# Nanobody variants against a Haloferacaceae glutamyl-tRNA reductase dimerisation domain protein

The target is a tetrapyrrole biosynthesis glutamyl-tRNA reductase dimerisation domain-containing protein from Haloferacaceae.

Target sequence: MTDLSPDVHAVLTQLLDEAREHVRAGDSETAYELVETGETVTKNKVPAGELKARLLHGWAELPSLVEHDPAVATEYLQSMQRLLDEQSG

Starting nanobody, numbered sequentially: QVQLQESGGGLVQAGGSLRLSCAASGTIYRIRMMGWYRQAPGKEREFVATILSNGKVRYADSVKGRFTISRDNAKNTVYLQMNSLKPEDTAVYYCAVLASTSSSLDDIGLYWGQGTQVTVSS

Predicted complex (target, then binder):
């Protein structure tokens, strides 16, 4: 596994955490903005490999989940955080 | 390069108030989020409050109703007004800023201050 830099891990962790809490608060517009930012950071700063592919898939699924099933979106964001922590650590 | 300087910490009696400030300087294109985290001795760093560029704020449950986050966009400065302080609030408080240093999101980073000590005596 290619190690993710601590700086990139920290940025993605912050974005996932904020997105999850704004989904819980029903603030889908803010959640969409955070998801878009997370996708771009992942594209640009995560090294090629399995982690990048799985994170990009997750970011791509989230807008529909936020719109149609916010509880599932919250769970999905938590699973992305666990993926990030497991691969980094 | 983004530098953060916290100030406003100190020693205060339980029930008292403190106001923390954090000024961001350096090569800053856009600040997306500013916030506060804290770390007590022997504990992990924990979330306190964030404010996003769209003005949305978020607080840890343990500080809701007692702490208020705000920002001054002209000064790239975030504030944390801490009222009704408890000994449990004793910690080093860290400013965090999610910002880009150019017009590209490729340069986005999460920057941390060196921390300011808050000590609340009973």
């Amino acid at each position: 596994m290619t190690d993710l830099s601590p700086d990139v891990h920290a940025v993605l962790t912050q974005l996932l955490d904020e997105a999850r809490e704004h989904v819980r608060a029903g603030d889908s517009e803010t959640a969409y903005e955070l998801v878009e930012t997370g996708e771009t950071v992942t594209k640009n700063k995560v090294p090629a490999g399995e982690l990048k592919a799985r994170l990009l898939h997750g970011w791509a699924e989230l807008p529909s989940l936020v719109e149609h099933d916010p509880a599932v979106a919250t769970e999905y964001l938590q699973s992305m955080q666990r993926l990030l922590d497991e691969q980094s650590g | 390069q983004v530098q953060l300087q916290e100030s406003g910490g100190g020693l205060v009696q339980a029930g008292g108030s403190l106001r923390l400030s954090c000024a961001a300087s350096g090569t800053i294109y856009r600040i997306r989020m500013m916030g506060w985290y804290r770390q007590a001795p022997g504990k992990e760093r924990e979330f306190v409050a964030t404010i996003l560029s769209n003005g949305k704020v978020r607080y840890a449950d343990s500080v809701k109703g007692r702490f208020t986050i705000s920002r001054d966009n002209a000064k790239n400065t975030v504030y944390l007004q801490m009222n009704s302080l408890k000994p449990e609030d004793t910690a080093v408080y860290y400013c965090a800023v999610l910002a880009s240093t150019s017009s590209s999101l490729d340069d986005i980073g999460l920057y941390w201050g060196q921390g300011t000590q808050v000590t609340v005596s009973s």

All structures and binding changes here are computed predictions, not laboratory measurements.

## p.Arg58Tyr, p.Leu98Met, p.Asp106Tyr

This variant gives a large predicted loss against the starting baseline. It cannot be placed reliably on the target. In the baseline, CDR2 Arg58 forms a salt bridge with target Glu18, while CDR3 Leu98 packs against target Val11 and Leu15, and Asp106 hydrogen-bonds to target Asn44. Tyrosine cannot supply either charge, which may matter.

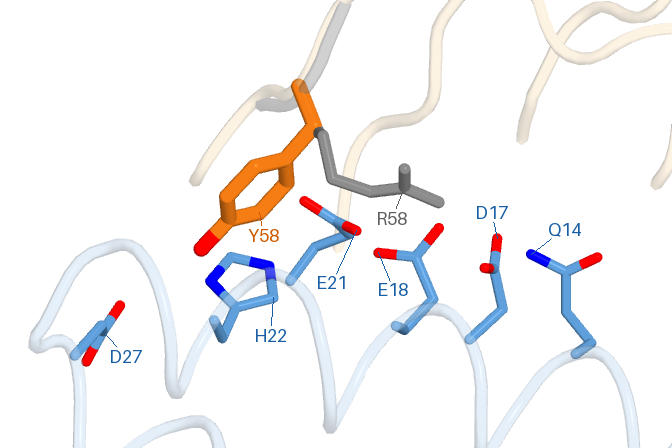
p.Arg58Tyr overlaid on the baseline pose near target Glu18 and Glu21, with the old side chain gray, the new orange and target residues blue. Each close-up shows one of several predicted models, with close polar atoms joined by dashes; the text counts only contacts that most of the models share.

## p.Lys56Arg, p.Leu105Asp, p.Ile108Val

These edits are predicted to impair binding severely. No dependable pose emerges. Arginine retains the charge that CDR2 Lys56 offers target Asp27, but CDR3 trades Leu105, which rests on target Thr40, for a carboxylate and shortens the loosely contacting Ile108.

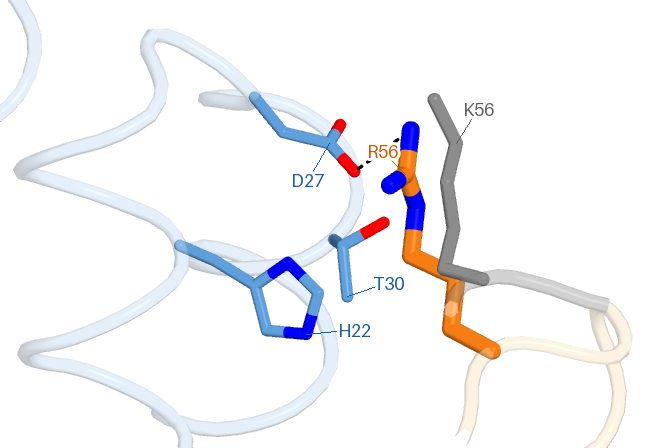
p.Lys56Arg with target His22, Asp27 and Thr30.

## p.Asn54Ile, p.Arg58His, p.Leu110Thr

The combination is predicted to be deleterious. In CDR2, Ile54 replaces a hydrogen bond to target Thr30 with packing, and His58 gives up the salt bridge to target Glu18 while hydrogen-bonding to target Asp17. CDR3 residue 110 moves from target Ala10 to Val11. New contacts elsewhere apparently fail to compensate, and framework Tyr37 loses its bond to target Gln14.

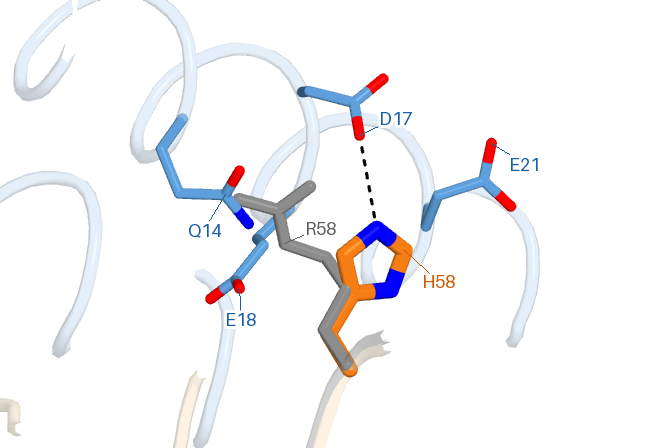
p.Arg58His near target Asp17 and Glu18, with the old binder overlaid on the new pose.

## p.Thr50Arg, p.Arg58Asn

A large predicted loss follows, with the binding mode unresolved. Baseline Thr50 and Arg58 both engage target Glu18 from CDR2. Moving the positive charge to position 50 does not substitute, perhaps because arginine is too long for threonine's place.

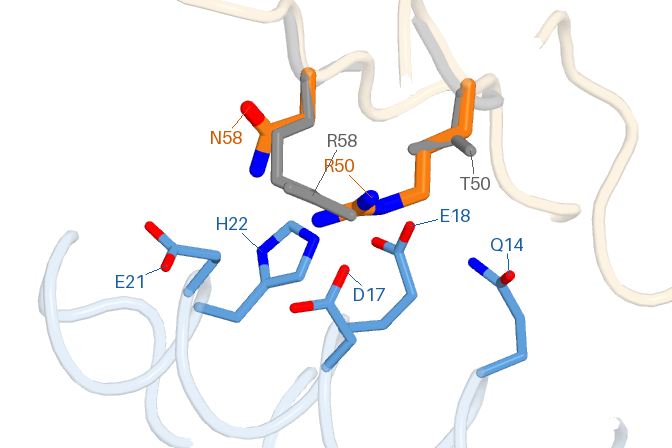
p.Thr50Arg and p.Arg58Asn overlaid on the baseline pose near target Gln14 and Glu18.

## p.Gly109Leu, p.Leu110Val

This CDR3 pair is predicted to impair binding. Gly109 grazes target Val11, whereas Leu109 finds no consistent partner. Val110 packs against target Val11 instead of Ala10. The added bulk at 109 brings no contact and may restrict the loop.

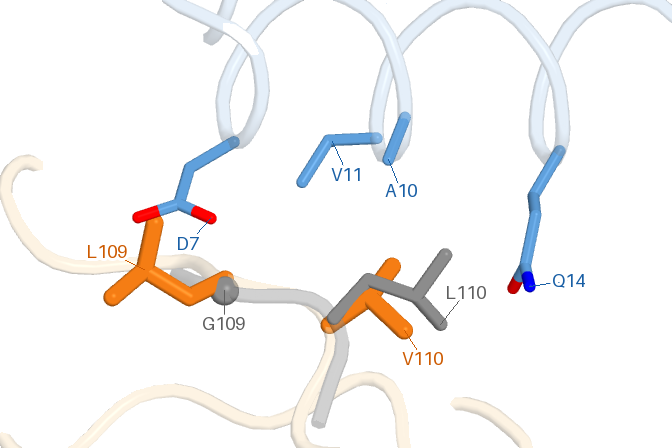
p.Leu110Val and p.Gly109Leu with target Ala10 and Val11.

## p.Lys56Leu, p.Arg58Ser

The variant is predicted to be strongly deleterious. Its placement is uncertain, but neither new CDR2 side chain can reproduce the baseline salt bridges to target Asp27 and Glu18. This acidic patch plausibly needs positive partners.

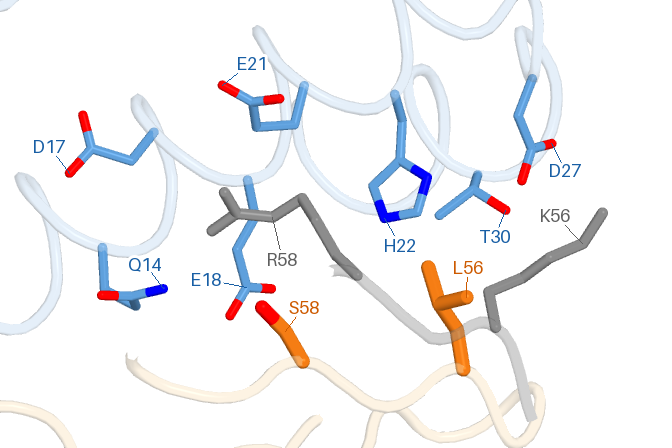
p.Lys56Leu and p.Arg58Ser with target Glu18, Glu21 and Asp27.

## p.Ser53Gly, p.Leu105Pro, p.Leu110Ile

These edits bring a large predicted gain and become the baseline. The pose shifts: CDR3 Ile110 lies against target Asp7, Val8 and Val11, where leucine met Ala10. CDR1 Arg32 gains a hydrogen bond to target Thr37, and Met33 reaches target Leu15, although some packing on target Glu18 goes. Pro105 only brushes the target, and CDR2 position 53 still has no lasting contact. Better hydrophobic fit and altered loop shape are both plausible, and no edit can be credited alone.

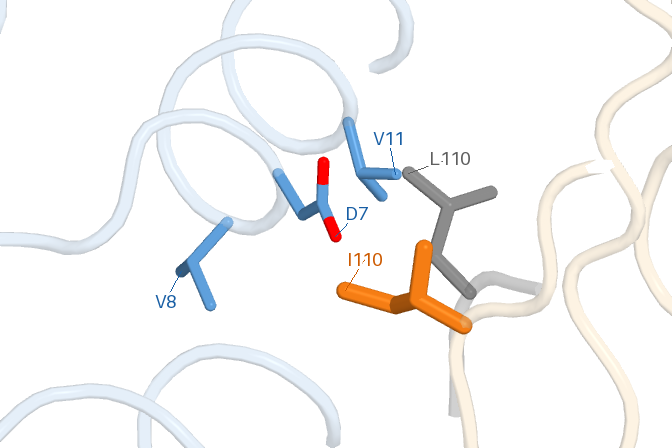
p.Leu110Ile with target Asp7, Val8 and Val11, the old binder overlaid on the new pose.

## p.Met34Ala, p.Ser104Asp

This pair is predicted to improve binding and is carried forward into the baseline. Neither CDR1 position 34 nor CDR3 position 104 contacts the target consistently, before or after. Nearby Asp106 gains a salt bridge to target Lys43, while Arg32 and Ile110 shed some packing. Any benefit appears indirect.

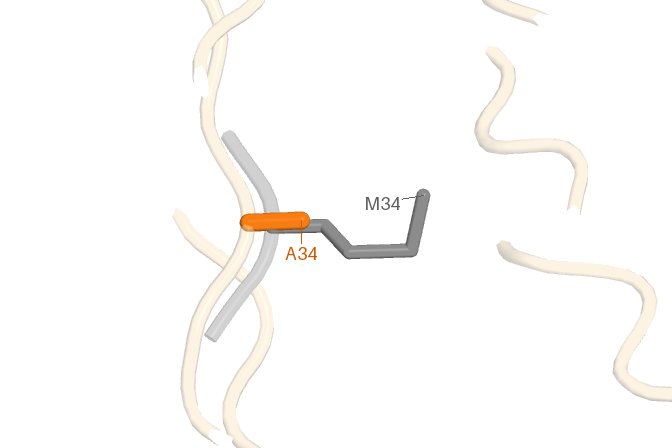
p.Met34Ala, with no target residue close enough to draw.

## p.Arg32Lys, p.Leu52Met, p.Gly109Lys

The result is a large predicted loss. Lys32 lacks arginine's hydrogen bond to target Thr37. In CDR2, Met52 keeps leucine's contact with target Leu34 but exchanges target Glu18 for Thr30. Lys109 puts a positive charge beside target Lys45, a likely source of repulsion.

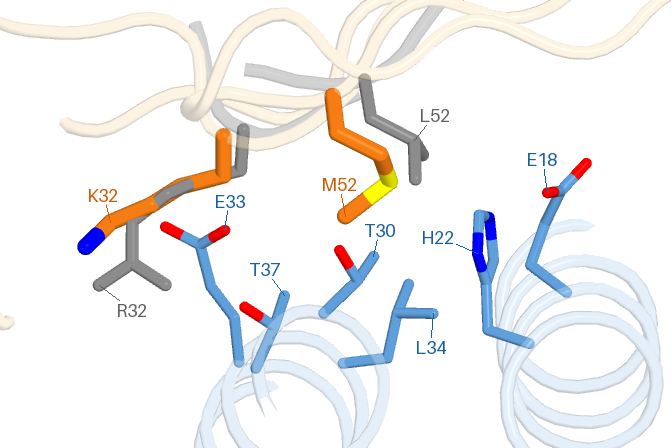
p.Leu52Met and p.Arg32Lys with target Thr30, Leu34 and Thr37.

## p.Leu52Phe, p.Arg58Thr, p.Gly109Leu

Together these are predicted to impair binding sharply. The model settles on no trustworthy arrangement. Thr58 cannot form the salt bridge with target Glu18, and phenylalanine may crowd the space Leu52 fills between target Glu18 and Leu34.

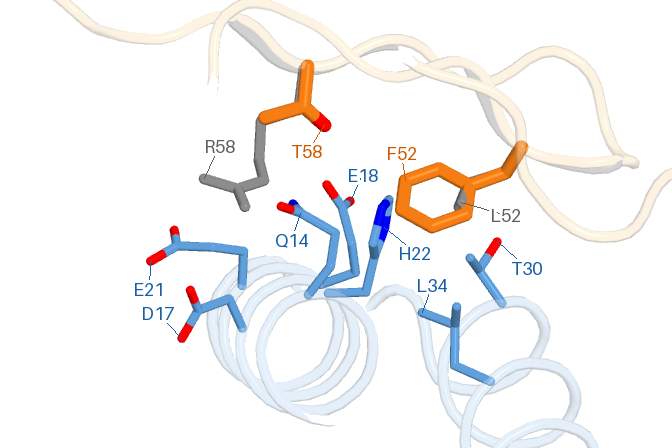
p.Arg58Thr and p.Leu52Phe overlaid on the baseline pose near target Glu18 and Leu34.

## p.Thr50Ser, p.Arg58Ser, p.Asp106His

This variant is predicted to be highly deleterious. Ser50 keeps the hydrogen bond to target Glu18 but, lacking threonine's methyl, no longer packs against target Gln14. Ser58 scarcely reaches target Glu18, and His106 merely rests against target Lys43. Losing salt bridges in both loops is a likely cost.

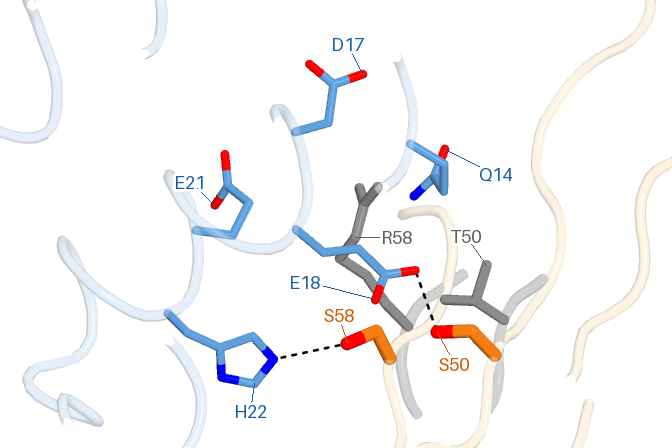
p.Arg58Ser and p.Thr50Ser with target Gln14, Glu18 and Glu21.

## p.Leu52Trp, p.Ile108Leu

A large predicted loss results, without a credible pose. Tryptophan may be too bulky beside target Leu34. Baseline Ile108 packs against target Thr40 and makes a backbone hydrogen bond to target Lys45, an arrangement that leucine's different branching could disturb.

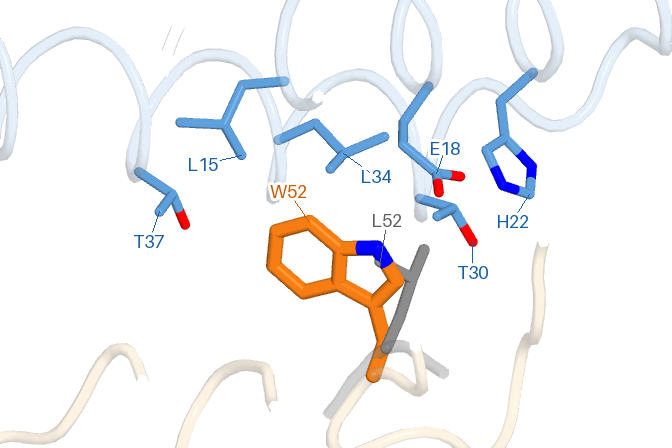
p.Leu52Trp with target Glu18, Leu34 and Thr37.

## p.Arg58Glu, p.Asp106Ala, p.Ile108Ser

These edits are predicted to impair binding greatly. The complex is too uncertain to read. In the baseline geometry, Glu58 would face like charges at target Glu18 and Glu21, Ala106 could not pair with target Lys43, and Ser108 would offer target Thr40 little surface.

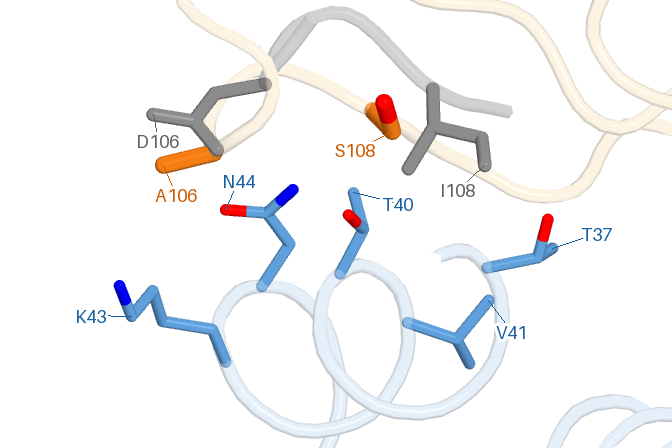
p.Ile108Ser and p.Asp106Ala with target Thr40, Lys43 and Asn44.

## p.Asn54Asp, p.Leu98Tyr

The pair gives a large predicted loss. Asp54 drops asparagine's hydrogen bond to target Thr30 and sits near the negative target Glu33. Leu98 spans target Val11, Leu15 and Val41, but Tyr98 retains only Val11. Repulsion and poorer hydrophobic fit may outweigh the new polar contacts of binder Lys56 and Arg58.

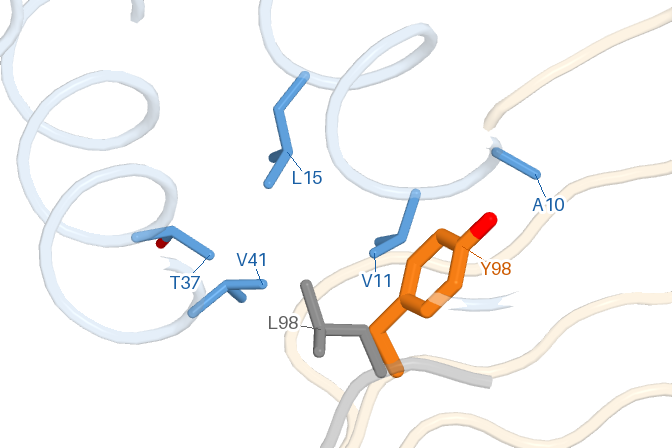
p.Leu98Tyr with target Val11, Leu15 and Val41.

## p.Leu52Trp, p.Arg58Tyr, p.Ile108Asp

This combination is predicted to be severely deleterious. No reliable docking is found. It places large rings at both CDR2 positions around target Glu18, removes arginine's charge, and swaps the hydrocarbon facing target Thr40 for a carboxylate.

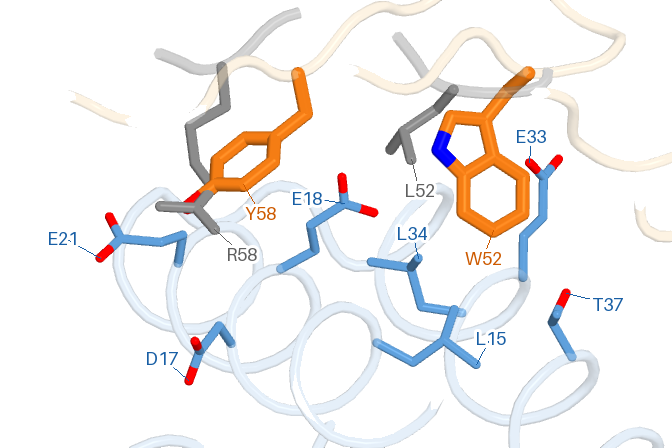
p.Leu52Trp and p.Arg58Tyr overlaid with target Glu18, Glu21 and Leu34.

## p.Leu52Lys, p.Pro105Tyr, p.Ile108Asp

The predicted loss is large. Lys52 preserves leucine's packing and adds a salt bridge to target Glu18. However, Tyr105 has no stable contact, and Asp108 loses the backbone bond to target Lys45. Binder Arg32 and Tyr37 also lose hydrogen bonds, so one added charge pair apparently cannot offset wider disruption.

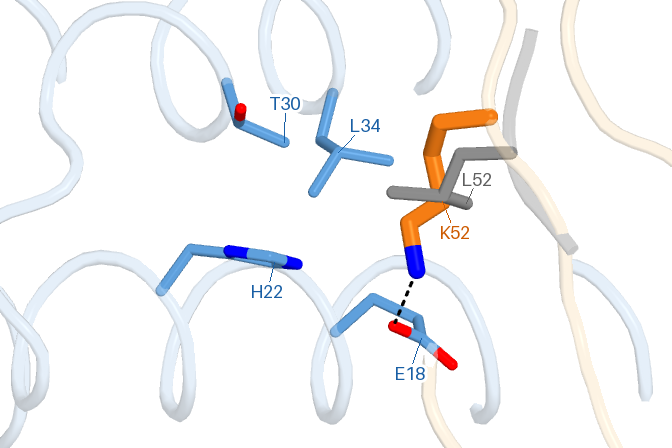
p.Leu52Lys with target Glu18 and Leu34.

## p.Arg32Leu, p.Leu98Phe, p.Asp106Glu

Here the edits are predicted to impair binding heavily. Leu32 loses touch with target Thr37, and Phe98 only skims target Val11, echoing tyrosine's poor fit. Glu106 keeps its charge yet loses the salt bridge to target Lys43, suggesting that geometry matters too.

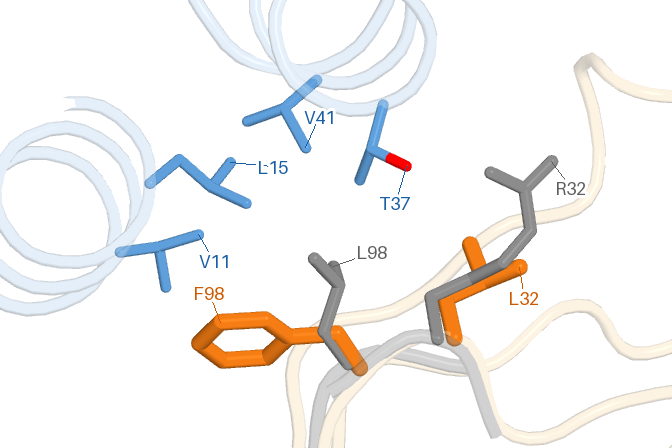
p.Leu98Phe and p.Arg32Leu with target Val11, Leu15, Thr37 and Val41.

## p.Arg32Leu, p.Lys56Arg

This variant is predicted to be neutral, and the baseline stays. Leu32 replaces the hydrogen bond to target Thr37 with packing. Arg56, like lysine, lies against target His22 and pairs with target Asp27. The earlier losses involving these edits therefore probably owe more to their companions.

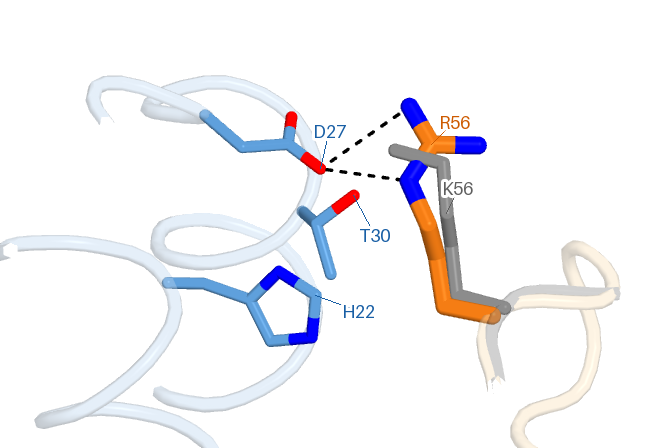
p.Lys56Arg with target His22, Asp27 and Thr30.

## p.Asp106Met, p.Ile108Val, p.Ile110Phe

These CDR3 edits give a predicted loss. Met106 packs against target Thr40 and Lys43 and bonds to target Asn44 through the backbone, but forfeits the salt bridge. Val108 loses the backbone bond to target Lys45, and Phe110 keeps target Val11 but not Val8.

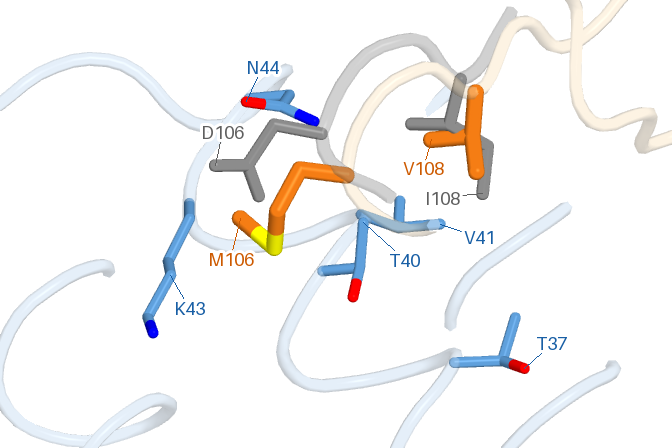
p.Ile108Val and p.Asp106Met with target Thr40, Lys43 and Asn44.

## Final design and target preferences

The best design carries p.Met34Ala, p.Ser53Gly, p.Ser104Asp, p.Leu105Pro and p.Leu110Ile. It shows a large predicted gain over the start, with a confidently modelled interface.

Final nanobody: QVQLQESGGGLVQAGGSLRLSCAASGTIYRIRMAGWYRQAPGKEREFVATILGNGKVRYADSVKGRFTISRDNAKNTVYLQMNSLKPEDTAVYYCAVLASTSSDPDDIGIYWGQGTQVTVSS

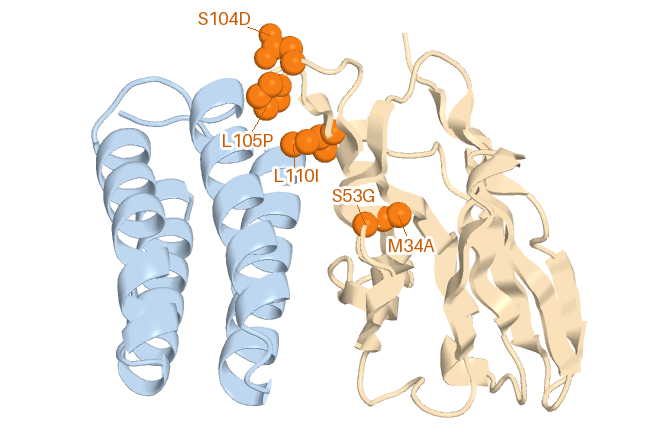
The final complex, with the target pale blue, the binder pale orange and side chains differing from the start as orange spheres.

The predictions favor a binder that matches charges and packs aliphatic side chains against the target's helices, though every preference is inferred from combined edits. In CDR2, they favor Arg58 against target Glu18, lysine or arginine at 56 against target Asp27, and neutral hydrogen-bonding Thr50 and Asn54 against target Glu18 and Thr30. Leu52 covers target Leu34, while binder Met33, Tyr37, Phe47 and Thr50 surround target Gln14. Position 32 can meet target Thr37 with arginine or leucine.

In CDR3, they favor Leu98 and Ile110 on the hydrophobic patch of target Val8, Val11, Leu15 and Val41, with Ile108 against target Thr40 and Asp106 paired with target Lys43. They disfavor replacing Arg58 or Asp106, placing aromatic rings at 52, 98 or 110, enlarging Gly109, and bringing like charges near target Glu18, Glu33 or Lys45.